The target is an ABM domain-containing protein from Cytophagia, possibly a single domain of a longer chain. The site spans a helical surface and a neighbouring loop, and the binder is an antibody Fv.

Target sequence: MTFRLNSNIPDDDFSLVNKEVGAFLQKQAGFVSRELGKVNDSTWIDVLRWQSRKHFEEAYAKSADDETVKRMSDMINFDTVLPLSFNVHPISFQ

Starting design: VH: QVQLTESGPGLVAPSQSLSITCTVSGFSLTSYRIHWVRQPPGKGLEWLVVILSDGNTYYNSALKSRLSISKDNSKSQVFLKMNSLQTDDTAMYYCARGKTMAYWGQGTTLTVSS VL: DIELTQSPATLSVTPGDSVSLSCRASQSDFLNFHWYQQKSHESPRLLIKYVVIRESGIPSRFSGSGSGTDFTLSINSVETEDFGMYFCQQVLDDVATFGGGTKLEIK

Structure prediction before any mutation:
């Protein structure tokens, strides 16, 4: 998914809150990896990999009650969110 | 500060055309998309059409042949046109802003009656 | 070709009750799903966006959840101002569809 932050949200504040979100994600069944970064001066991309769509859906449901995920979500301008097509494969990595 | 206001003719005869206007303030039409949604009396919401900030448009497939949407960015106005009106087009017509429709106008009533 | 089926059509409750409103989508587009409230003689109001995220200013007694094609709006301890219509919405390729609505009314 790609998005912009709300006005006056520093990049460092968003990065810091997302380190705490990382702890939430590490506890979730089926979490594989996350890549969060900027694609230009104003646009962020967040790519999460899960073992299955069901694992993602369960973790996303739990995220509704997580205070750190709420703080991160409050920083996002949801009028700018572009959801990605979600293609989850069982992956063997070397 | 963000406001949307619908205006239209109120009463129209069958087989005529509707033209209704959404006038916006507090934001630019070059930055946000605008939807039209209607609601017949005592019934649910029916999504009609969206115009994106870049001018691209997407329509309810069941109504596409009768609908058109356009905008004038400099006047902060979005226009809905519907042809071949029938009595079942009687409804409240709303415009709404954004991907998640967080801002709505108050609506304007259209009655199609002879 | 999105179809949304809301159930029940009407839900009669006493203030203080906790309730769940259901919406089933014909297609599995999990994230682009939203809930709206409409009180009598008012414009619709966005409650929950992207399945679970409360819109700013929405009380914490409202929550959303979903799995696959099944979505739920929950209201914990209904208050008198909560009575009205509730609509689910799904968006696919910039085309939106609303469900038929659930009326929440006082028992």
């Amino acid at each position: 998914m790609t998005f912009r932050l709300n006005s006056n949200i520093p990049d460092d504040d968003f990065s810091l809150v997302n380190k705490e979100v990382g702890a939430f994600l590490q506890k979730q069944a089926g979490f594989v990896s996350r890549e969060l970064g900027k694609v230009n001066d104003s646009t962020w991309i967040d790519v999460l990999r899960w073992q299955s769509r069901k694992h993602f859906e369960e973790a996303y449901a739990k995220s509704a009650d997580d205070e750190t995920v709420k703080r991160m979500s409050d920083m996002i301008n949801f009028d700018t969110v572009l959801p990605l097509s979600f293609n989850v494969h069982p992956i063997s990595f070397q | 500060q963000v406001q949307l206001t619908e205006s239209g003719p109120g009463l129209v005869a069958p087989s005529q055309s509707l033209s209704i206007t959404c006038t916006v303030s507090g934001f630019s039409l070059t930055s946000y998309r605008i939807h039209w949604v209607r609601q017949p009396p005592g019934k649910g919401l029916e999504w009609l059409v969206v115009i994106l900030s870049d001018g691209n448009t997407y329509y309810n497939s069941a109504l596409k042949s009768r609908l058109s949407i356009s905008k004038d960015n400099s006047k902060s106005q979005v226009f809905l046109k519907m042809n071949s009106l029938q009595t079942d087009d009687t409804a409240m017509y709303y415009c709404a802003r954004g991907k998640t429709m967080a801002y709505w106008g108050q609506g304007t009533t259209l009655t199609v009656s002879s | 070709d999105i179809e949304l089926t809301q159930s029940p059509a009407t839900l009669s409750v006493t203030p203080g009750d906790s309730v769940s409103l259901s919406c089933r989508a014909s297609q599995s587009d999990f994230l682009n799903f939203h809930w709206y409230q409409q009180k009598s003689h008012e414009s619709p109001r966005l409650l929950i966006k992207y399945v679970v995220i409360r819109e700013s200013g929405i009380p914490s007694r409202f929550s959303g959840s979903g799995s696959g094609t099944d979505f739920t709006l929950s209201i914990n301890s209904v208050e008198t101002e909560d009575f009205g219509m509730y609509f689910c919405q799904q968006v696919l390729d910039d085309v939106a569809t609303f469900g038929g609505g659930t009326k929440l009314e006082i028992k």

Numbering runs sequentially along each chain instead of following an antibody scheme. Binder residues carry a VH or VL label, and unlabelled residues belong to the target. All structures and binding changes here were computed, not measured.

At the start, VH Y32, R97 and K99 gathered around the target's D79 and V81, while VL CDR-L1 and CDR-L2 lay against F56, Y60, A64 and F78. Each mutant was compared with the parent sequence, meaning the best design up to that point.

## Mutant 1: VH K99Y/VL K49Y

VH K99Y/VL K49Y weakened predicted binding. VH K99, in CDR-H3, had hydrogen-bonded to the backbone of V81, and the framework residue VL K49 had rested on F78. The mutant had no reliable pose. Rigid rings may fit poorly where flexible lysines sat, though either mutation could have been responsible.

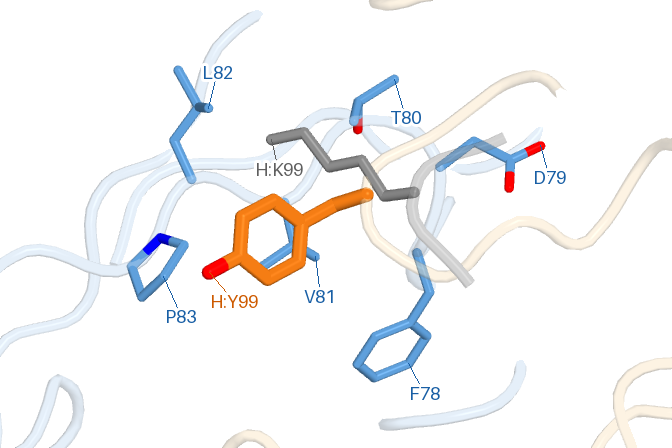
VH K99Y, with the old side chain in gray, the new one in orange and target residues including D79 and V81 in blue. Here and below, any dashes link polar atoms that lie close in one sampled model; only those that persist from model to model count as bonds in the text.

## Mutant 2: VH I34V/S53I

With VH I34V/S53I, predicted binding stayed about the same. These positions, in CDR-H1 and CDR-H2, made no lasting contact with the target before or after, which probably explains the indifference. The parent sequence was kept.

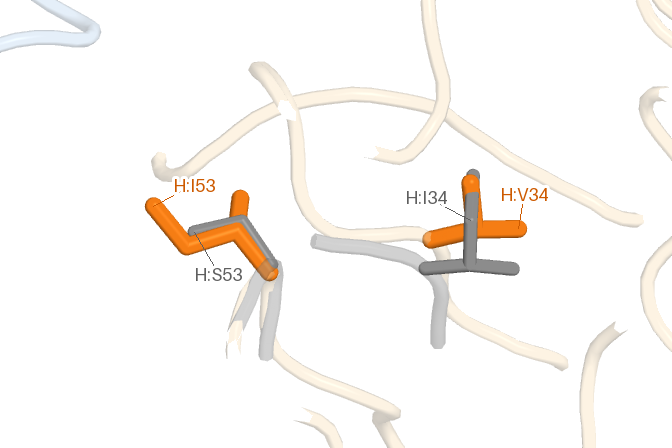
VH I34V/S53I, with no target residue near enough to draw.

## Mutant 3: VL F30R/I53V

One would expect VL F30R/I53V to bind more weakly than the parent sequence. VL I53, in CDR-L2, had packed against F78, and valine offers less hydrocarbon to cover that ring. VL F30, in CDR-L1, had no steady contact at this stage. The mutant's placement was uncertain, so the cause is too.

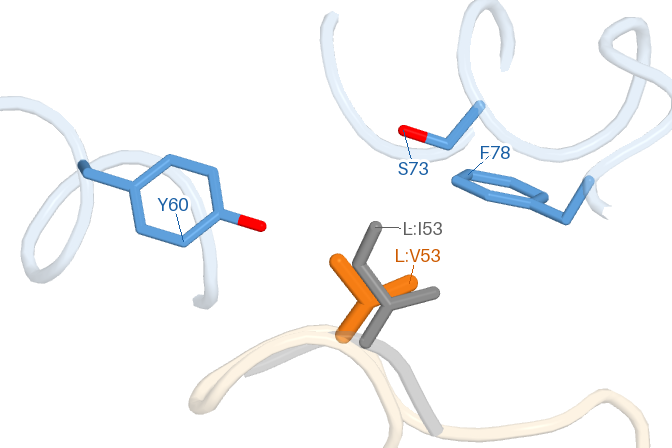
VL I53V beside the target's Y60 and F78.

## Mutant 4: VH R97H/VL F30L

The VH R97H/VL F30L mutant was predicted to associate less readily, and it found no convincing pose. VH R97, in CDR-H3, had formed a salt bridge with D79, which a shorter, mostly neutral histidine would struggle to replace. Losing the VL F30 ring may also have contributed.

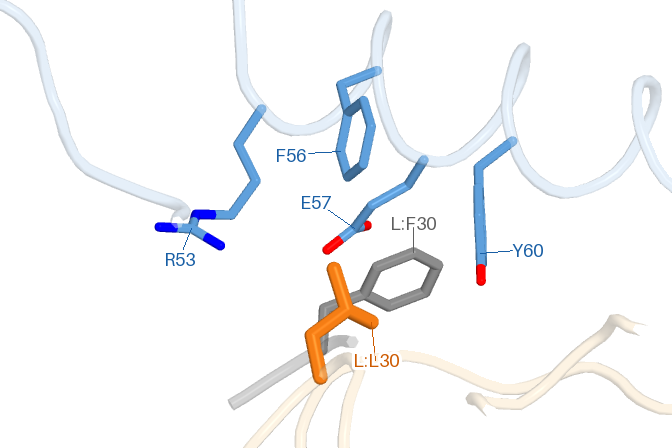
VL F30L near the target's F56, E57 and Y60.

## Mutant 5: VL Y50F/V51L

Put simply, VL Y50F/V51L made the binder stick more tightly in the model. In CDR-L2, VL F50 kept the tyrosine's backbone hydrogen bond to Y60 and its packing on F78, and now also reached V81. A ring without a hydroxyl plausibly suits that greasy patch. VL L51 only grazed Y60, where valine had packed against it.

Nearby, VL R54 gained a hydrogen bond to the backbone of A64 and escaped the like charge of K70, while VL G68 lost its backbone hydrogen bond to E57. This became the parent sequence, in which VL F30 lay against F56, E57 and Y60.

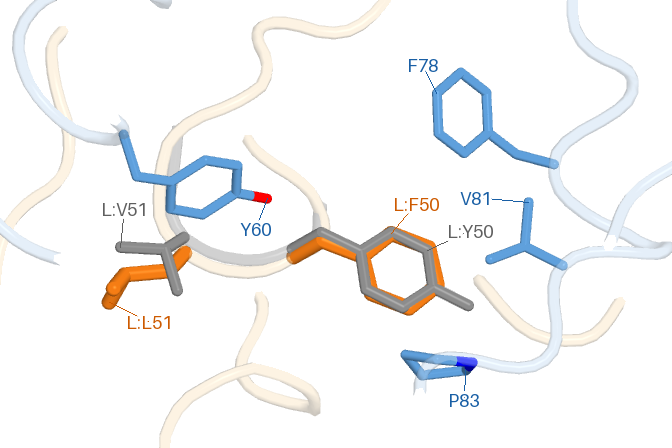
VL Y50F/V51L with the target's Y60, F78, V81 and P83.

## Mutant 6: VL F30L/F50L

With VL F30L/F50L, the modelled binder held the target far less firmly, and no dependable pose emerged. VL F30 had covered F56, E57 and Y60, and VL F50 had covered F78 and V81. Leucine is still hydrophobic, so the size or flat shape of at least one ring probably mattered.

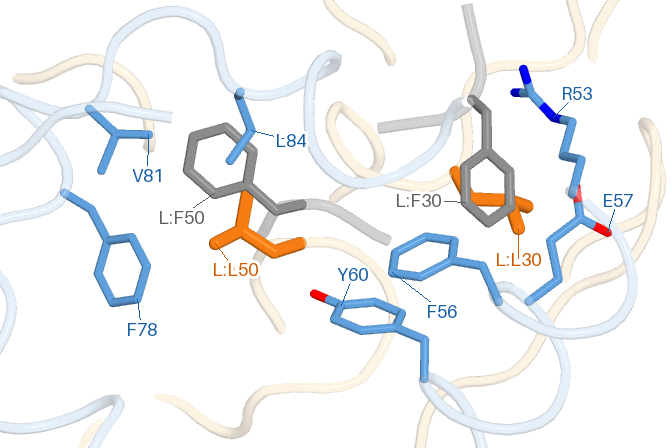
VL F30L/F50L among the target's F56, Y60, F78 and V81.

## Mutant 7: VH K99A/VL N32T

VH K99A/VL N32T lowered predicted affinity and left the pose unresolved. VH K99 had packed on D79 and hydrogen-bonded to both D79 and V81 through backbone atoms. Alanine lacks its reach and its amine. VL N32, in CDR-L1, had no steady contact, making the lysine the likelier cause.

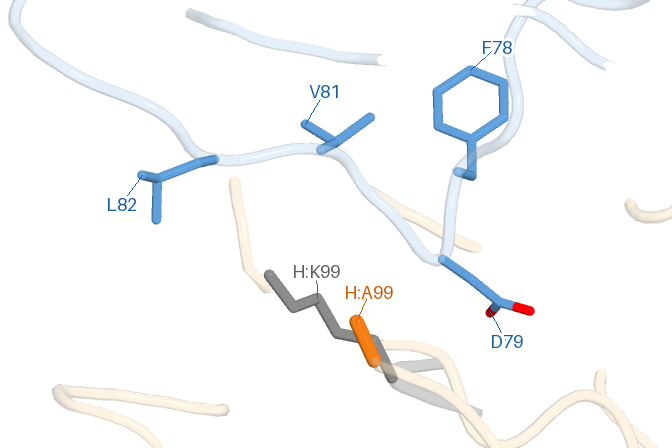
VH K99A next to the target's D79 and V81.

## Mutant 8: VL F30Y/F50R

With VL F30Y/F50R, binding was presumably much reduced, as the model could not place the mutant with confidence. Arginine would bring a charge to the nonpolar F78 and V81, and tyrosine would add a hydroxyl near F56 and Y60. The charge seems the harsher change, but neither was tested alone.

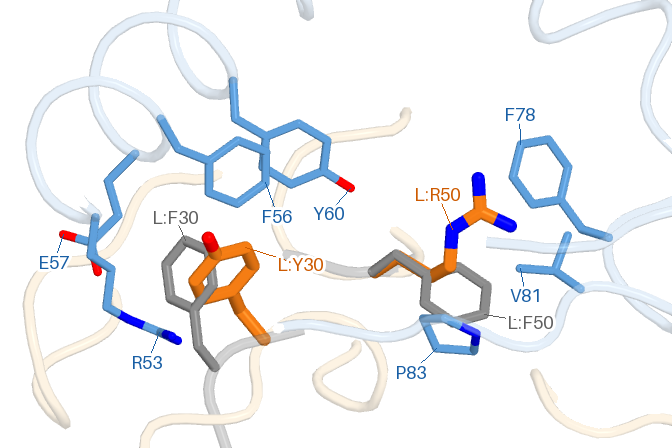
VL F30Y/F50R laid onto the earlier design's pose, near the target's F56, Y60, F78 and V81.

## Mutant 9: VL L31D/I53A

VL L31D/I53A would be expected to bind more weakly. VL L31, in CDR-L1, had nestled against F56, Y60 and P83, and VL I53 against F78. No clear pose survived. Aspartate is costly to bury among rings, and alanine probably leaves F78 less covered.

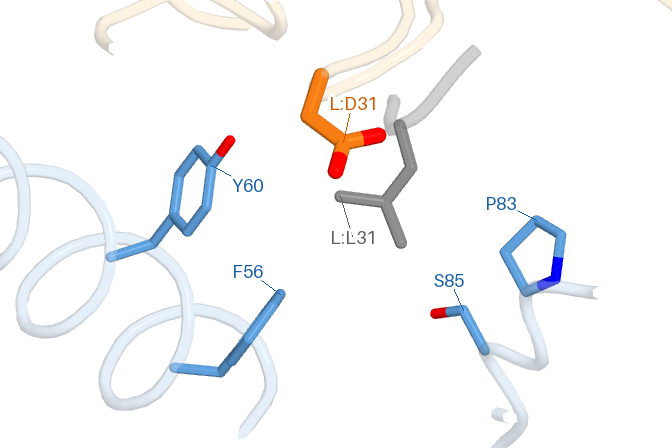
VL L31D facing the target's F56, Y60 and P83.

## Mutant 10: VL F30L/K49N

The VL F30L/K49N mutant associated far less readily in the prediction and had no trustworthy pose. Besides shrinking the VL F30 ring, it shortened the side chain resting on F78. Lysine's long hydrocarbon stem can pack on an aromatic ring in a way that small, polar asparagine probably cannot.

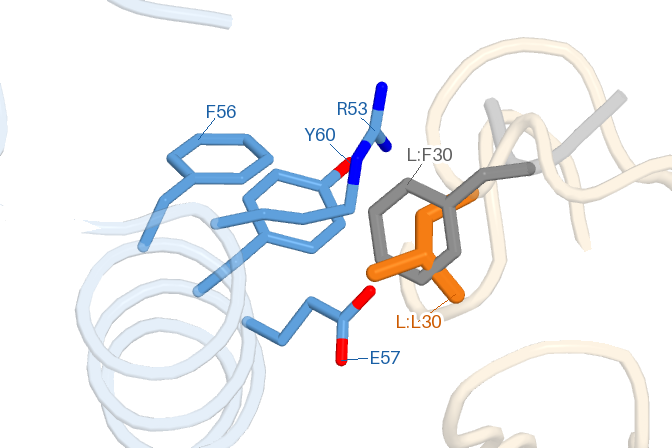
VL F30L alongside the target's R53, F56, E57 and Y60.

## Mutant 11: VL L31K/K49N

In short, VL L31K/K49N was predicted to stick far less tightly. Again the pose was undetermined, and again VL K49 was replaced at F78. Lysine at VL 31 would put a charge against F56, Y60 and P83. Together with mutant 9, this suggests that the patch dislikes either charge, although both mutants carried another mutation.

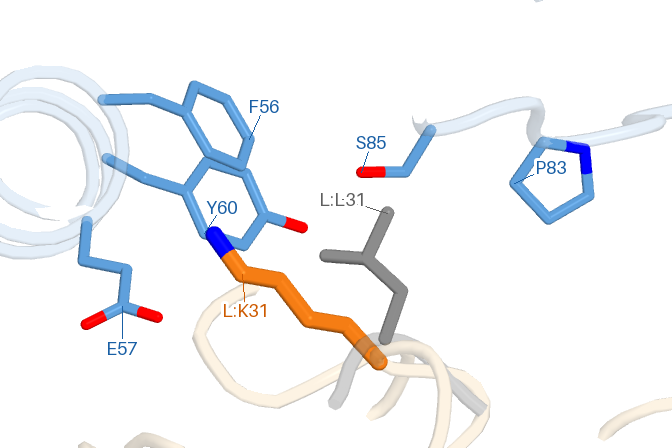
VL L31K laid onto the earlier design's pose, by the target's F56, Y60 and P83.

## Mutant 12: VL D29S/L92D

With VL D29S/L92D, the binder was predicted to hold the target far more firmly. Neither position, in CDR-L1 and CDR-L3 respectively, touched the target steadily before or after. However, VL F30 left E57 and gained packing on P83, L84 and S85. Moving a negative charge from one loop to the other may have let the ring settle there, though the effect was indirect and cannot be assigned to one mutation. This became the parent sequence.

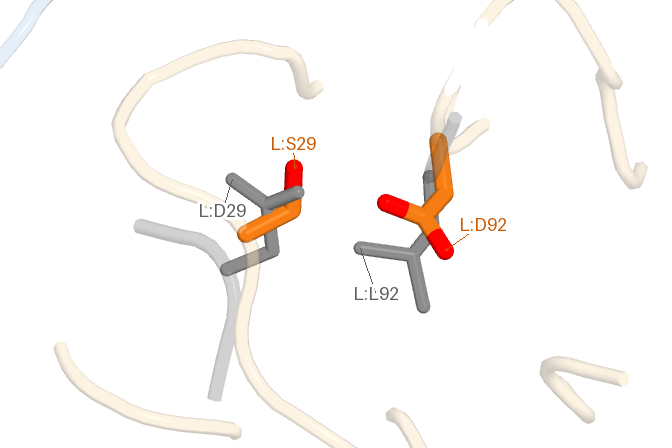
VL D29S/L92D, with no target residue within drawing distance.

## Mutant 13: VL F33Q

VL F33Q strengthened predicted binding. Neither side chain at this CDR-L1 position made a steady target contact, but the framework residue VL S67 gained a hydrogen bond to E57. Replacing the bulky ring may have eased the neighbouring loops into a better position. The mutation was carried forward.

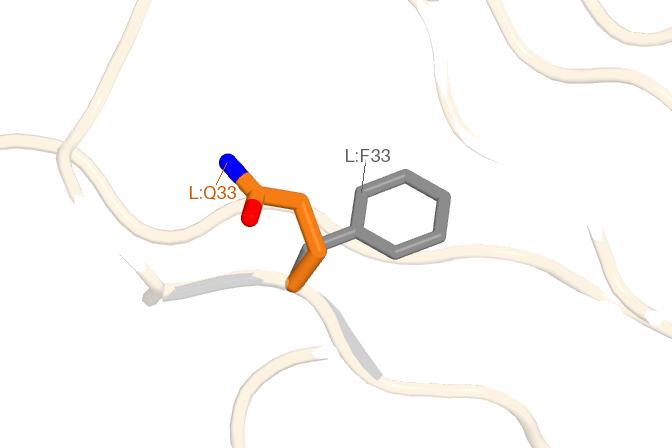
VL F33Q, too far from the target for any of its residues to be drawn.

## Mutant 14: VL F50Y/L51V

With VL F50Y/L51V, which reversed mutant 5, predicted binding was sharply reduced. VL Y50 kept the backbone hydrogen bond to Y60 and the packing on F78, V81 and P83. VL V51 only brushed Y60, which leucine had by now packed against, and VL S67 gained packing on E57. These small shifts hardly explain so large a drop, but the phenylalanine and leucine pair was now preferred in both directions.

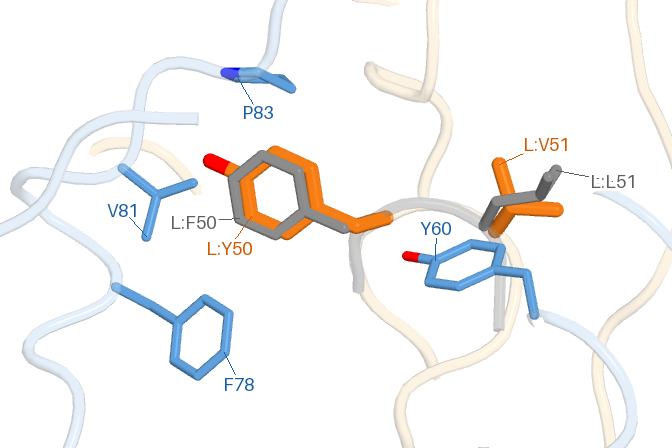
VL F50Y/L51V against the target's Y60, F78, V81 and P83.

## Mutant 15: VH Y32H/VL F30R

One would expect much weaker binding from VH Y32H/VL F30R. In CDR-H1, VH H32 hydrogen-bonded to D79, where tyrosine had packed. VL R30 kept S85 but gave up F56, P83 and L84, and brought its positive charge close to R53. VL S67 also lost its bond to E57. The lost packing and the repulsion probably outweighed the new hydrogen bond.

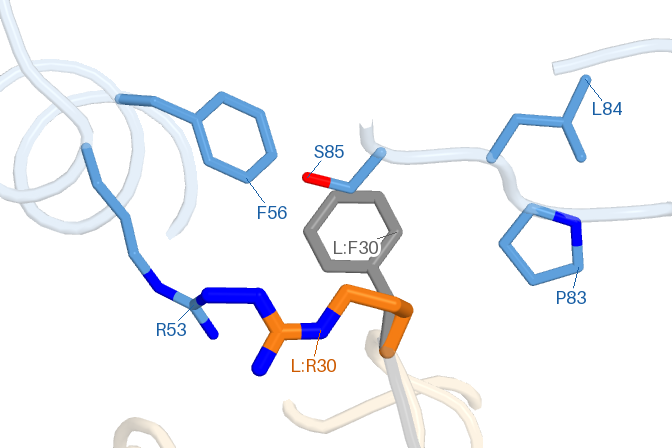
VL F30R near the target's R53, F56, P83 and S85.

## Mutant 16: VH R97N/VL F30E

VH R97N/VL F30E was predicted to associate far less readily. VL E30 formed a salt bridge with R53 but lost all of the ring's packing, while VH N97 no longer reached D79. VL L31 also slipped off P83, and VL F50 off V81 and P83. A complementary charge at VL 30 apparently could not make up for these combined losses.

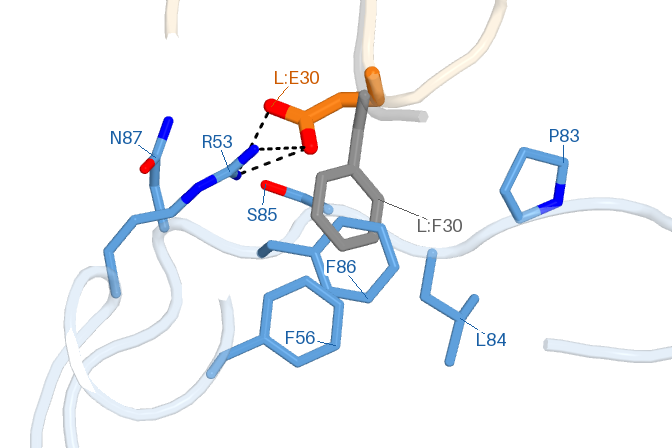
VL F30E with the target's R53, F56 and P83 to S85.

## Mutant 17: VH K99F

Put simply, VH K99F made the binder stick far less tightly in the model, leaving no credible pose. This mutation stood alone, so it tested the lysine directly. Phenylalanine cannot donate a side-chain hydrogen bond to the backbone of V81 or complement the acidic D79. The same shortcomings may partly explain the earlier results, since alanine has neither ability and tyrosine is rigid and uncharged.

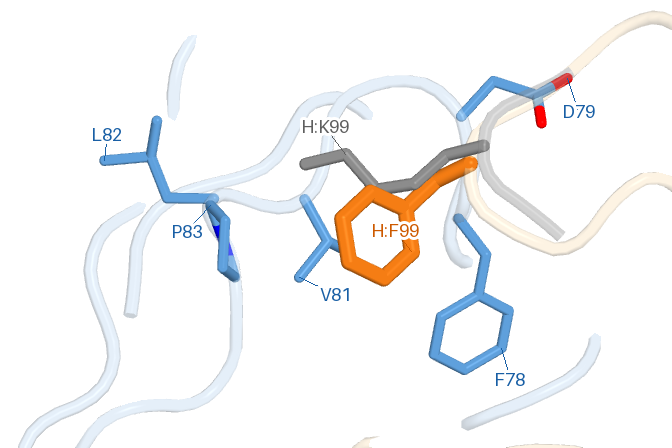
VH K99F beside the target's D79, V81 and L82.

## What the target wants

The best design was mutant 13, which carried VL D29S/F33Q/Y50F/V51L/L92D and an unchanged VH. It had a confidently modelled interface and was predicted to bind far better than the start.

Final design: VH: QVQLTESGPGLVAPSQSLSITCTVSGFSLTSYRIHWVRQPPGKGLEWLVVILSDGNTYYNSALKSRLSISKDNSKSQVFLKMNSLQTDDTAMYYCARGKTMAYWGQGTTLTVSS VL: DIELTQSPATLSVTPGDSVSLSCRASQSSFLNQHWYQQKSHESPRLLIKFLVIRESGIPSRFSGSGSGTDFTLSINSVETEDFGMYFCQQVDDDVATFGGGTKLEIK

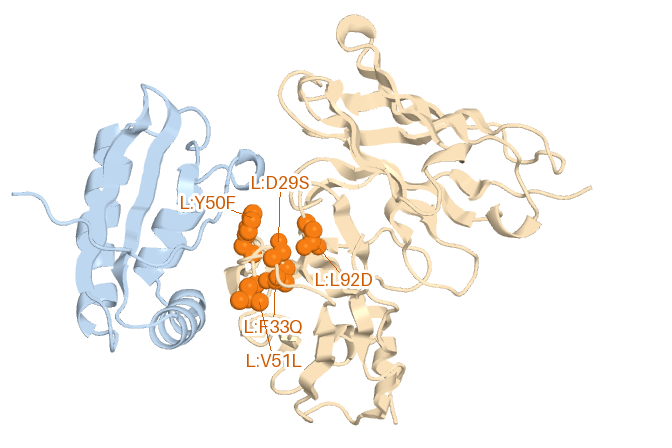
The final complex, with the target in pale blue, the binder in pale orange and the changed side chains as orange spheres.

The predictions favor hydrophobic cover across the middle of the site. That means phenylalanine at VL 30 against F56 and the P83 to S85 loop, leucine at VL 31 against F56, Y60 and P83, and phenylalanine at VL 50 against F78, V81 and P83, paired with leucine at VL 51. VL V52 adds packing on Y60 and A64, while VL K49 and I53 supply long or bulky side chains for F78.

Around that patch, they favor polar partners: VH R97 for D79, with VH Y32 packed alongside, and VH K99 for the backbone of V81. VL R54 pairs with D65 and the backbone of A64, although it sits near K70 again, and VL S67 bonds to E57. Positions without contacts also mattered, with VL Q33 and the VL S29/D92 pair preferred.

The changes to avoid are charges at VL 30, 31 or 50, smaller side chains against the target's aromatic rings, and replacement of VH R97 or K99. Only the warning about VH K99 rests on a single mutation, and the others are inferred from pairs.